# Editing a nanobody against a bacterial CoA-binding domain-containing protein

A proline sits between two aspartates in a surface loop of the target, a bacterial CoA-binding domain-containing protein, placing a nonpolar ring amid negative charge. What should a nanobody offer such a surface?

Target sequence: MDVTDDAGIDELLRRTRRIAVVGASDDPSRPSHGVMRRLLQAGYELVPVNPRVGEVLGTPAVASLAELDAPVDLVDVFRRVEHTPQVAREAAAIGAPALWLQTGLRSSEARTVAEQAGMDYVEDRCLAVEVAVRGITVG

Starting nanobody: QLQLVESGGGLVQAGGSMRLSCAASGTIAGYELGWHRQAPGKQRELVAKIRAKFPYYDDSVKGRFTISRDNTKNTVYLQMNSLKVEDTAVYYCAAERLTIGSTEYWGQGTQVTVSS

Folding the sequences together gives this model.
């Protein structure tokens, strides 16, 4: 389901616990790093997904979504837009219930993949900003 | 919308094995599937659940019960080994989409009775 209203985003963020962050970076100057820090502060459990990093903010990384050893509730994407349909397919393959494309990422193909897999879909929003403006803490 | 029908329950001796099946009326892809049970005088409790390839078990059944799914047959299974009298309950199949506005679907239940 394409999620565009406040009630839908609020429900999604409040039931989410474990988030895979695709394109996670250990470089503090990168947007994914700041977003991860804020999400950790809100109480979310994170799995950094990036084949080139071992850990981010003290959290061990996996090289791909296929390497997850436990389910995640949301896949948060910091990849170039042309890669987002493949990330959507990978998220569907691991049974993730939600796909979130970060600020500046809009993809009709990724949306179609996510919707056909029965996933909730959000694009062109910052996950950390949405959590903060709603005052959400989990856990 | 999604209908679930359990089968395979009955009477079994303690220490024995039993396999429950739950047939769904449509695709189970994208659902978290589970087995719950309700013993006499108790509230319904989670036994096991499976999301995609990731199973979860209540501590009381860990190591004895195995949940599995076959998406091509739209069926979820519960293999119950080393059964104990305290496993006696009505067992219910459940399915839930973990998405906004999600709805739980439940079967009618199948009785499992473990005699000593």
């Amino acid at each position: 389901m394409d999620v565009t209203d406040d009630a839908g985003i609020d429900e999604l963020l409040r039931r989410t616990r474990r988030i895979a962050v695709v394109g996670a970076s250990d470089d503090p100057s990168r947007p994914s790093h700041g977003v991860m820090r804020r999400l950790l502060q809100a109480g979310y459990e994170l799995v950094p997904v990036n084949p080139r990093v071992g850990e981010v903010l003290g959290t061990p990384a996996v090289a791909s979504l296929a390497e997850l050893d436990a389910p995640v509730d949301l896949v948060d994407v910091f990849r170039r837009v042309e890669h987002t349909p493949q990330v959507a397919r990978e998220a569907a393959a691991i049974g993730a219930p939600a796909l979130w494309l970060q600020t500046g990422l809009r993809s009709s193909e990724a949306r179609t993949v996510a919707e056909q897999a029965g996933m909730d879909y959000v694009e062109d929003r910052c996950l950390a900003v949405e959590v903060a403006v709603r005052g959400i803490t989990v856990g | 919308q999604l209908q679930l029908v359990e089968s395979g329950g009955g009477l079994v001796q303690a220490g024995g094995s039993m396999r429950l099946s739950c047939a769904a009326s449509g695709t189970i892809a994208g659902y978290e599937l589970g087995w719950h049970r309700q013993a006499p005088g108790k509230q319904r409790e989670l036994v096991a659940k499976i999301r995609a390839k990731f199973p979860y078990y209540d501590d009381s059944v860990k190591g004895r019960f195995t949940i599995s799914r076959d998406n091509t047959k739209n069926t979820v299974y519960l293999q119950m080994n080393s059964l104990k009298v305290e496993d006696t309950a009505v067992y219910y199949c459940a399915a839930e989409r973990l998405t906004i506005g999600s709805t739980e679907y439940w079967g009618q239940g199948t009785q499992v009775t473990v005699s000593s």

All structures and outcomes here are computed, with no binding measured. Numbering is sequential along each chain rather than by an antibody scheme.

That proline is target P71, and the binder's CDR2 loop lies against it. CDR3 covers a second patch, where binder I100 rests on target V3, G8, E11, L12 and D120. Each step is compared with the parent sequence, the best design so far.

## Step 1: A52I and F54G

What happens when CDR2 gains bulk at one position and loses a ring at another?

Prediction: The calculation strongly disfavors the pair. Binder A52 originally contacts target I94, while binder F54 covers target L68 through P71. The variant has no reliable pose. Glycine may leave that loop uncovered, or isoleucine may crowd its neighbors.

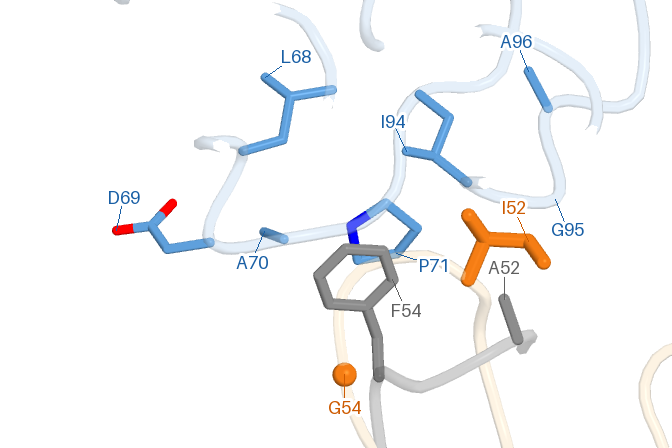
F54G and A52I overlaid on the earlier pose near target L68 to P71 and I94, with old side chains gray, new ones orange and target residues blue. Dashes in these pictures mark polar contacts in a single prediction; the description keeps to bonds found in a majority of the models.

## Step 2: R51K

Can lysine stand in for this CDR2 arginine?

Prediction: The edit is heavily disfavored. Binder R51 leans on target P71 and forms a salt bridge with target D73; with lysine, the binder cannot be placed confidently. Both are positive, so charge alone seems insufficient in this parent sequence.

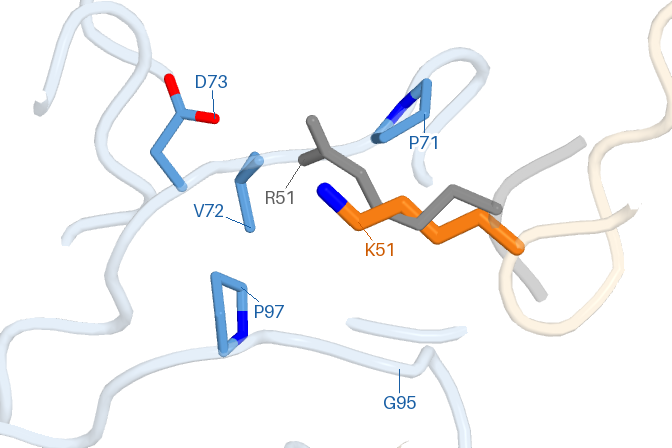
R51K beside target P71, V72 and D73.

## Step 3: F54L

How does leucine fare in place of the CDR2 phenylalanine?

Prediction: It is disfavored by a wide margin. No dependable arrangement replaces the ring's packing on target L68 through P71. Leucine is also hydrophobic, which suggests that the ring's size or flatness matters.

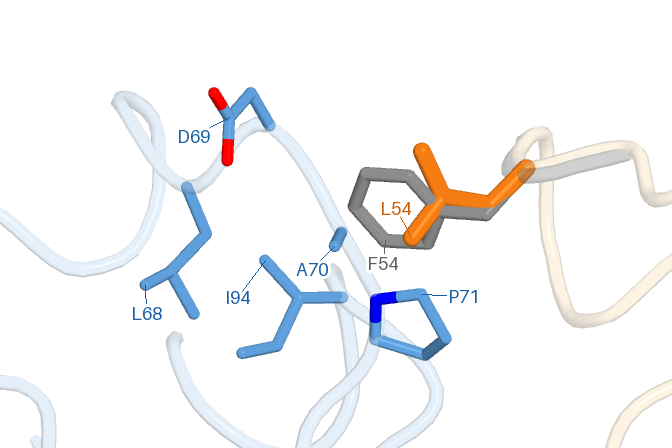
F54L overlaid on the earlier pose, along target L68 to P71.

## Step 4: K53F

What does another aromatic ring do for CDR2?

Prediction: The calculation sharply disfavors it. Binder K53 only grazes target A66 and L68, yet phenylalanine leaves the pose uncertain. Such light contacts explain little, though a flexible, polar side chain may suit this spot.

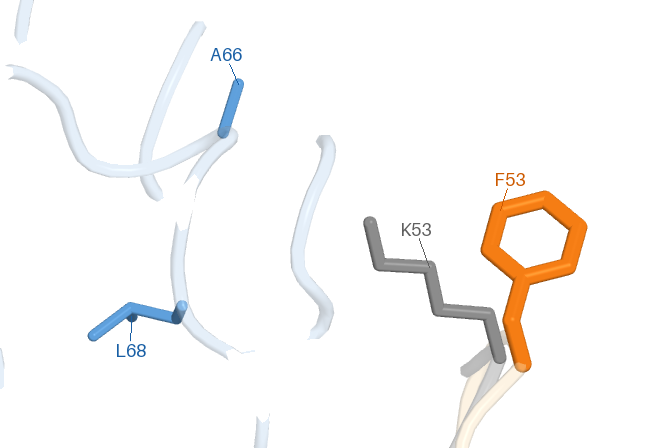
K53F overlaid on the earlier pose, near target A66 and L68.

## Step 5: F54V and T99Y

What if CDR2 loses a ring while CDR3 gains one?

Prediction: The combination is strongly disfavored, and no trustworthy pose emerges. In the parent sequence, binder T99 touches target D120 and makes a backbone hydrogen bond to target R15. Tyrosine might crowd that site, but shrinking binder F54 could be enough to explain the result.

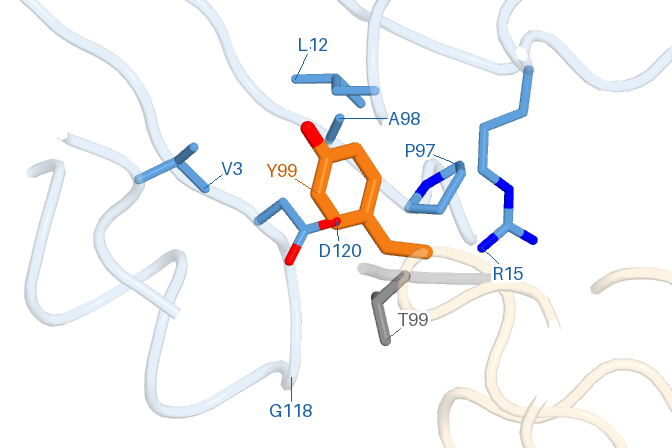
T99Y overlaid on the earlier pose, near target R15, P97 and D120.

## Step 6: R51G and F54I

How does CDR2 respond to two smaller residues?

Prediction: This variant is heavily disfavored. It gives up both the charge facing target D73 and the ring against target P71, and its placement is unresolved. Either loss could be responsible.

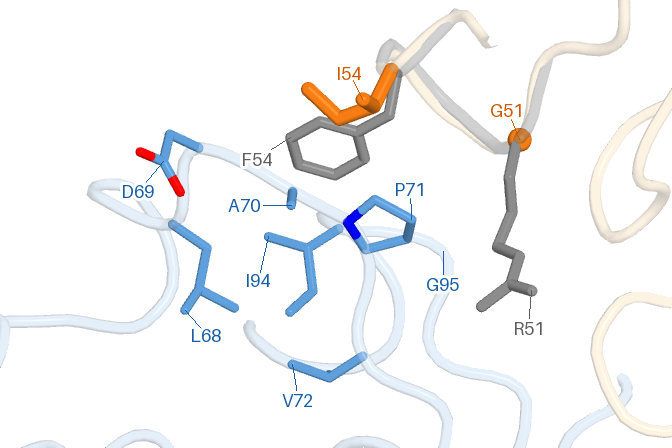
F54I and R51G overlaid on the earlier pose, along target L68 to V72.

## Step 7: R51K and S102Q

What comes of pairing the CDR2 lysine with a CDR3 glutamine?

Prediction: The calculation disfavors them by a large margin. The parent sequence links binder R51 to target D73 and hydrogen-bonds binder S102 to target R15. Without a credible pose, neither contact can be followed. R51K alone is already costly, so glutamine's effect is unknown.

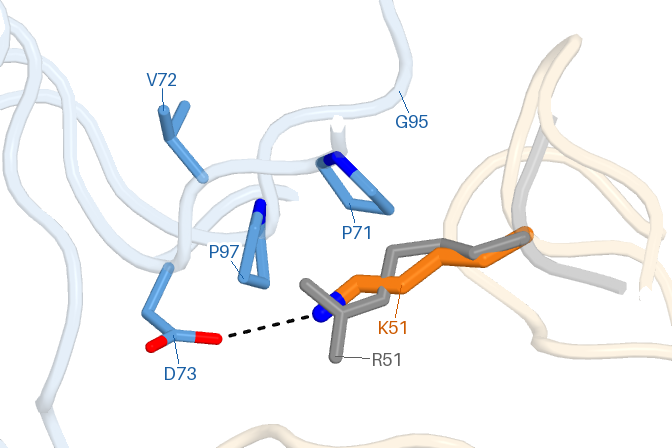
R51K with target P71, D73 and G95.

## Step 8: F54I and L98Q

What about a branched side chain in CDR2 and a polar one in CDR3?

Prediction: Together they are strongly disfavored. Binder F54 and L98 originally meet target P71 and P97, respectively, while the variant finds no settled position. Proline rings offer nonpolar surface, and both edits may cover it less well. The starting design remains the parent sequence.

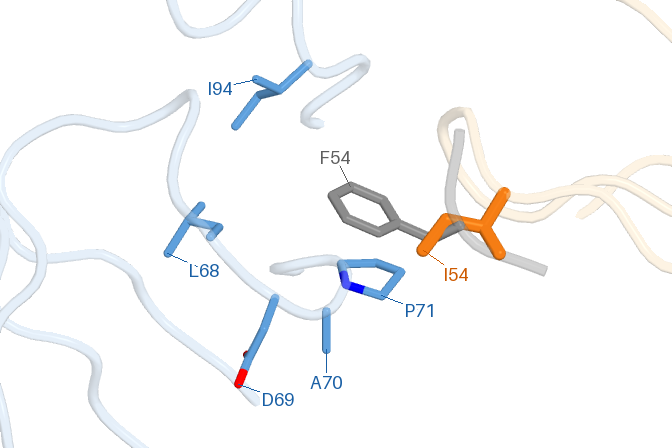
F54I near target L68 to P71 and I94.

## Step 9: G30R and K53R

What do arginines bring to CDR1 and CDR2?

Prediction: The calculation favors the pair, and both edits carry forward. Binder G30 has no lasting contact, whereas R30 reaches target A117. Binder R53 turns lysine's light touch into hydrogen bonds with the backbone of target A66 and L68. Arginine's long reach and broad, hydrogen-donating tip plausibly suit exposed carbonyls, although neither edit is tested alone.

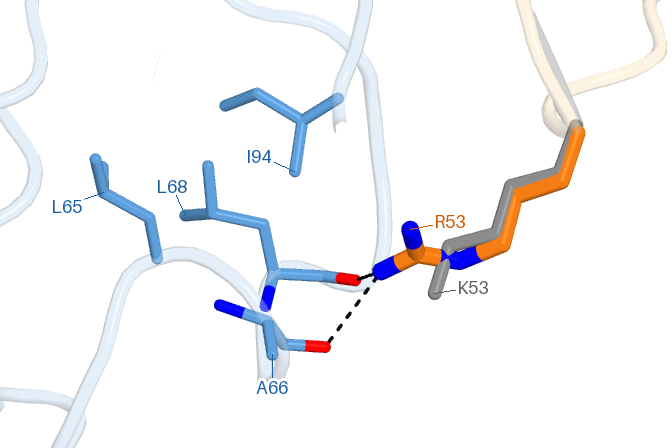
K53R near target L65, A66 and L68.

## Step 10: A52Q and L98M

How do glutamine in CDR2 and methionine in CDR3 compare with the new parent sequence?

Prediction: They are disfavored. Binder A52 now only brushes target I94 and G95; Q52 packs against these and P71, and hydrogen-bonds to the backbone of target V72 and G95. Binder M98 stays on target P97, joined by binder T99, but lacks L98's backbone hydrogen bond to target R15. That loss may outweigh the added contacts.

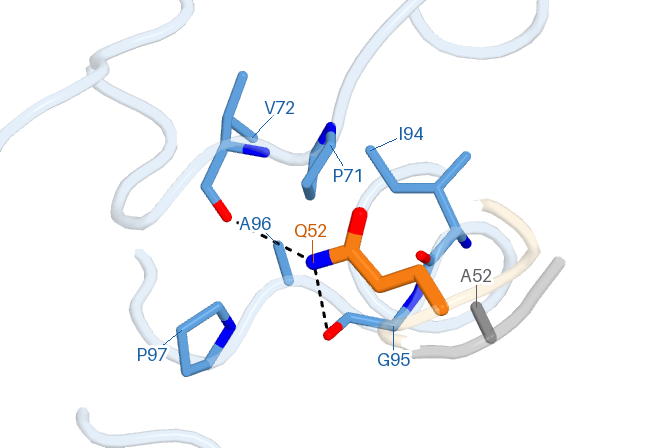
A52Q among target P71, V72, I94 and G95.

## Step 11: T99V and G101A

What follows from making the CDR3 tip a little more hydrophobic?

Prediction: The calculation disfavors this variant. Binder V99 retains the contacts with target R15 and D120, and binder A101 keeps the backbone hydrogen bond to target E11. The contacts do not explain the outcome; threonine's polarity or glycine's flexibility may matter.

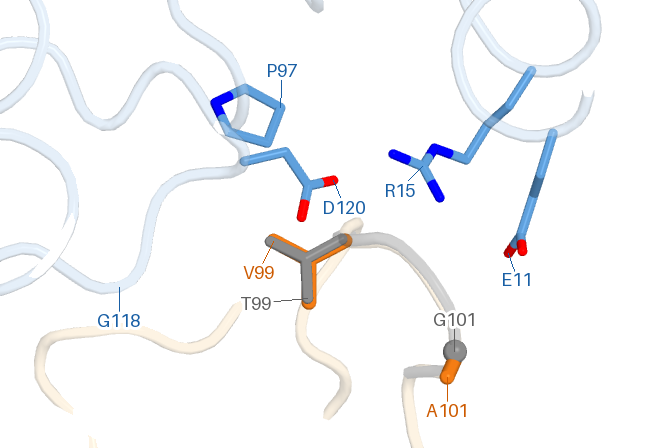
T99V and G101A near target E11, R15 and D120.

## Step 12: R51K

How does lysine fare with binder R30 and R53 in place?

Prediction: It is sharply disfavored. Binder R51 here hydrogen-bonds to the backbone of target V72, besides contacting P71 and D73. Lysine yields no reliable pose, so this parent sequence seems to depend on arginine to position CDR2.

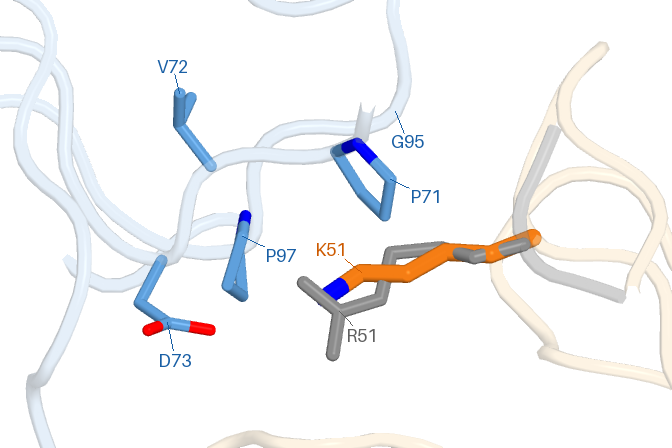
R51K alongside target P71, V72 and D73.

## Step 13: A52Q and E96K

What if the CDR2 glutamine comes with a charge reversal in CDR3?

Prediction: This pair is favored and enters the parent sequence. Binder Q52 replaces alanine's faint contact with packing on target P71 and G95. It also hydrogen-bonds to the backbone of target V72, which binder R51 releases. Binder R30 shifts its packing from target A117 to A92 and bonds to the backbone of A92 and G95, while binder F54 loses its packing on target L68.

Neither E96 nor K96 of the binder steadily touches the target, though the added positive charge might complement this acidic site from a distance. The contrast with step 10 shows that the edit accompanying A52Q matters.

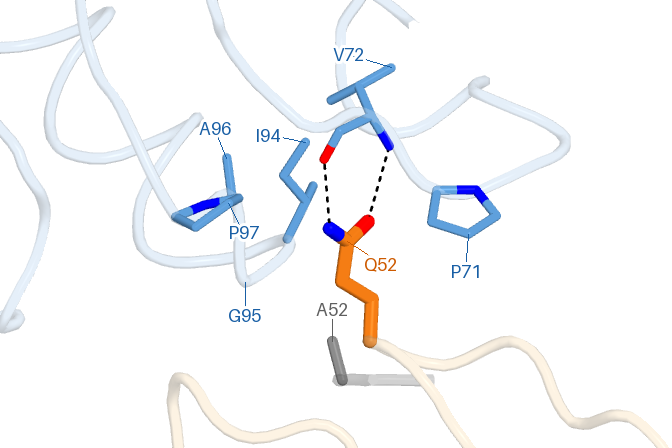
A52Q beside target P71, V72 and G95.

## Step 14: R30W and L98W

What do tryptophans do in CDR1 and CDR3?

Prediction: The calculation strongly disfavors them. Binder R30 hydrogen-bonds to the backbone of target A92, G95 and A117. W30 sits elsewhere, against target L12, R15, D73 and P97, with a hydrogen bond to D120. Binder W98 keeps target P97 but trades the bond to R15 for one to D73. Binder T99 loses its bond to target R15, and binder I100 its packing on target D120. The bulky rings appear to displace the binder.

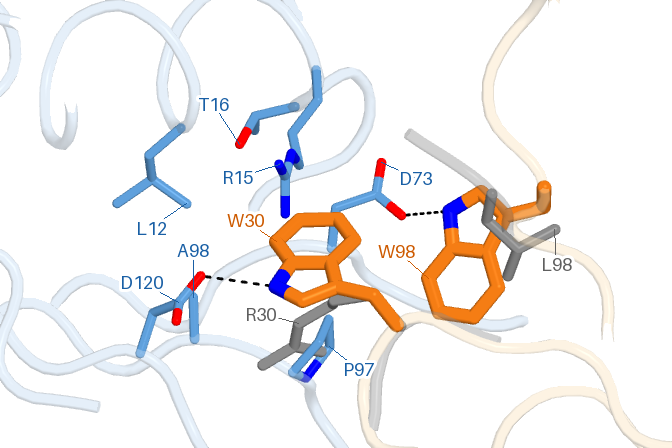
R30W and L98W near target R15, D73, P97 and D120, with the old binder overlaid on the new pose.

## Step 15: R30Y and L98K

How do tyrosine and lysine behave at those same positions?

Prediction: The pair is disfavored. Binder Y30 rests on target A92 and A117 without arginine's hydrogen bonds. Binder K98 keeps its backbone bond to target R15 but leaves P97, perhaps because a charged side chain suits that ring poorly. Binder I100 also loses its packing on target L12, and binder G101 its bond to target E11.

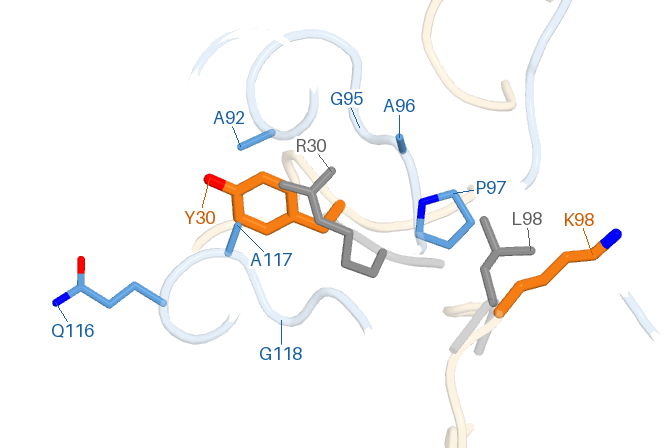
R30Y and L98K near target A92, P97 and A117.

## Step 16: R51K

How does lysine fare alongside binder Q52 and K96?

Prediction: Here the calculation favors it, and the edit is kept. Binder K51 preserves arginine's packing on target P71 and salt bridge with D73, while binder S102 gains a backbone hydrogen bond to target E11. Only A52Q and E96K separate this comparison from step 12. The extra anchoring from binder Q52 and R30 may make arginine dispensable, although the unchanged local contacts do not explain why lysine comes out ahead.

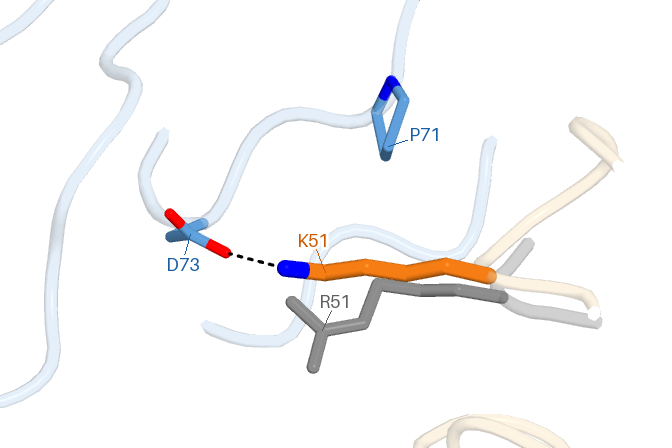
R51K with target P71 and D73.

## The design with G30R, R51K, A52Q, K53R and E96K

The best design overall is strongly favored over the start, and its interface is predicted with confidence.

Final nanobody: QLQLVESGGGLVQAGGSMRLSCAASGTIARYELGWHRQAPGKQRELVAKIKQRFPYYDDSVKGRFTISRDNTKNTVYLQMNSLKVEDTAVYYCAAKRLTIGSTEYWGQGTQVTVSS

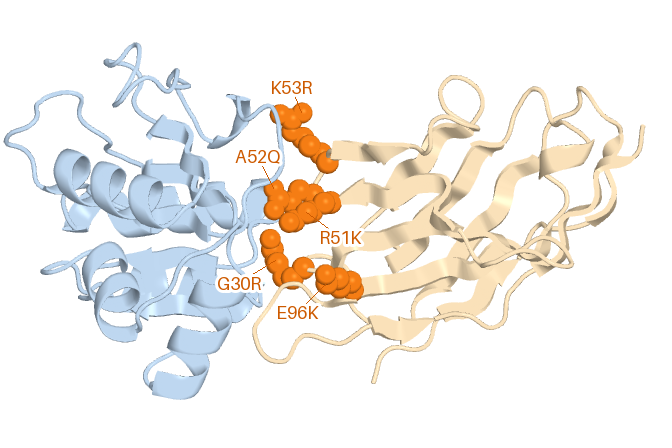
The whole final complex, with the target pale blue, the binder pale orange and side chains that differ from the start as orange spheres.

## What does this target want from a binder?

Around target P71, the predictions favor phenylalanine at binder position 54 and a positive charge at 51 facing target D73. Lysine is preferred there only once binder Q52 and K96 are present. The favored designs also reach the target backbone with long hydrogen-bond donors, binder R30, Q52 and R53, though each arrives with another edit.

In the binder's CDR3, the predictions favor keeping nonpolar L98 on target P97, I100 on the patch around target V3 and D120, and small T99 and G101 on either side. They argue against shrinking binder F54, putting aromatic rings at binder positions 30 or 53, and replacing L98, although the evidence for 30 and 98 comes only from paired edits.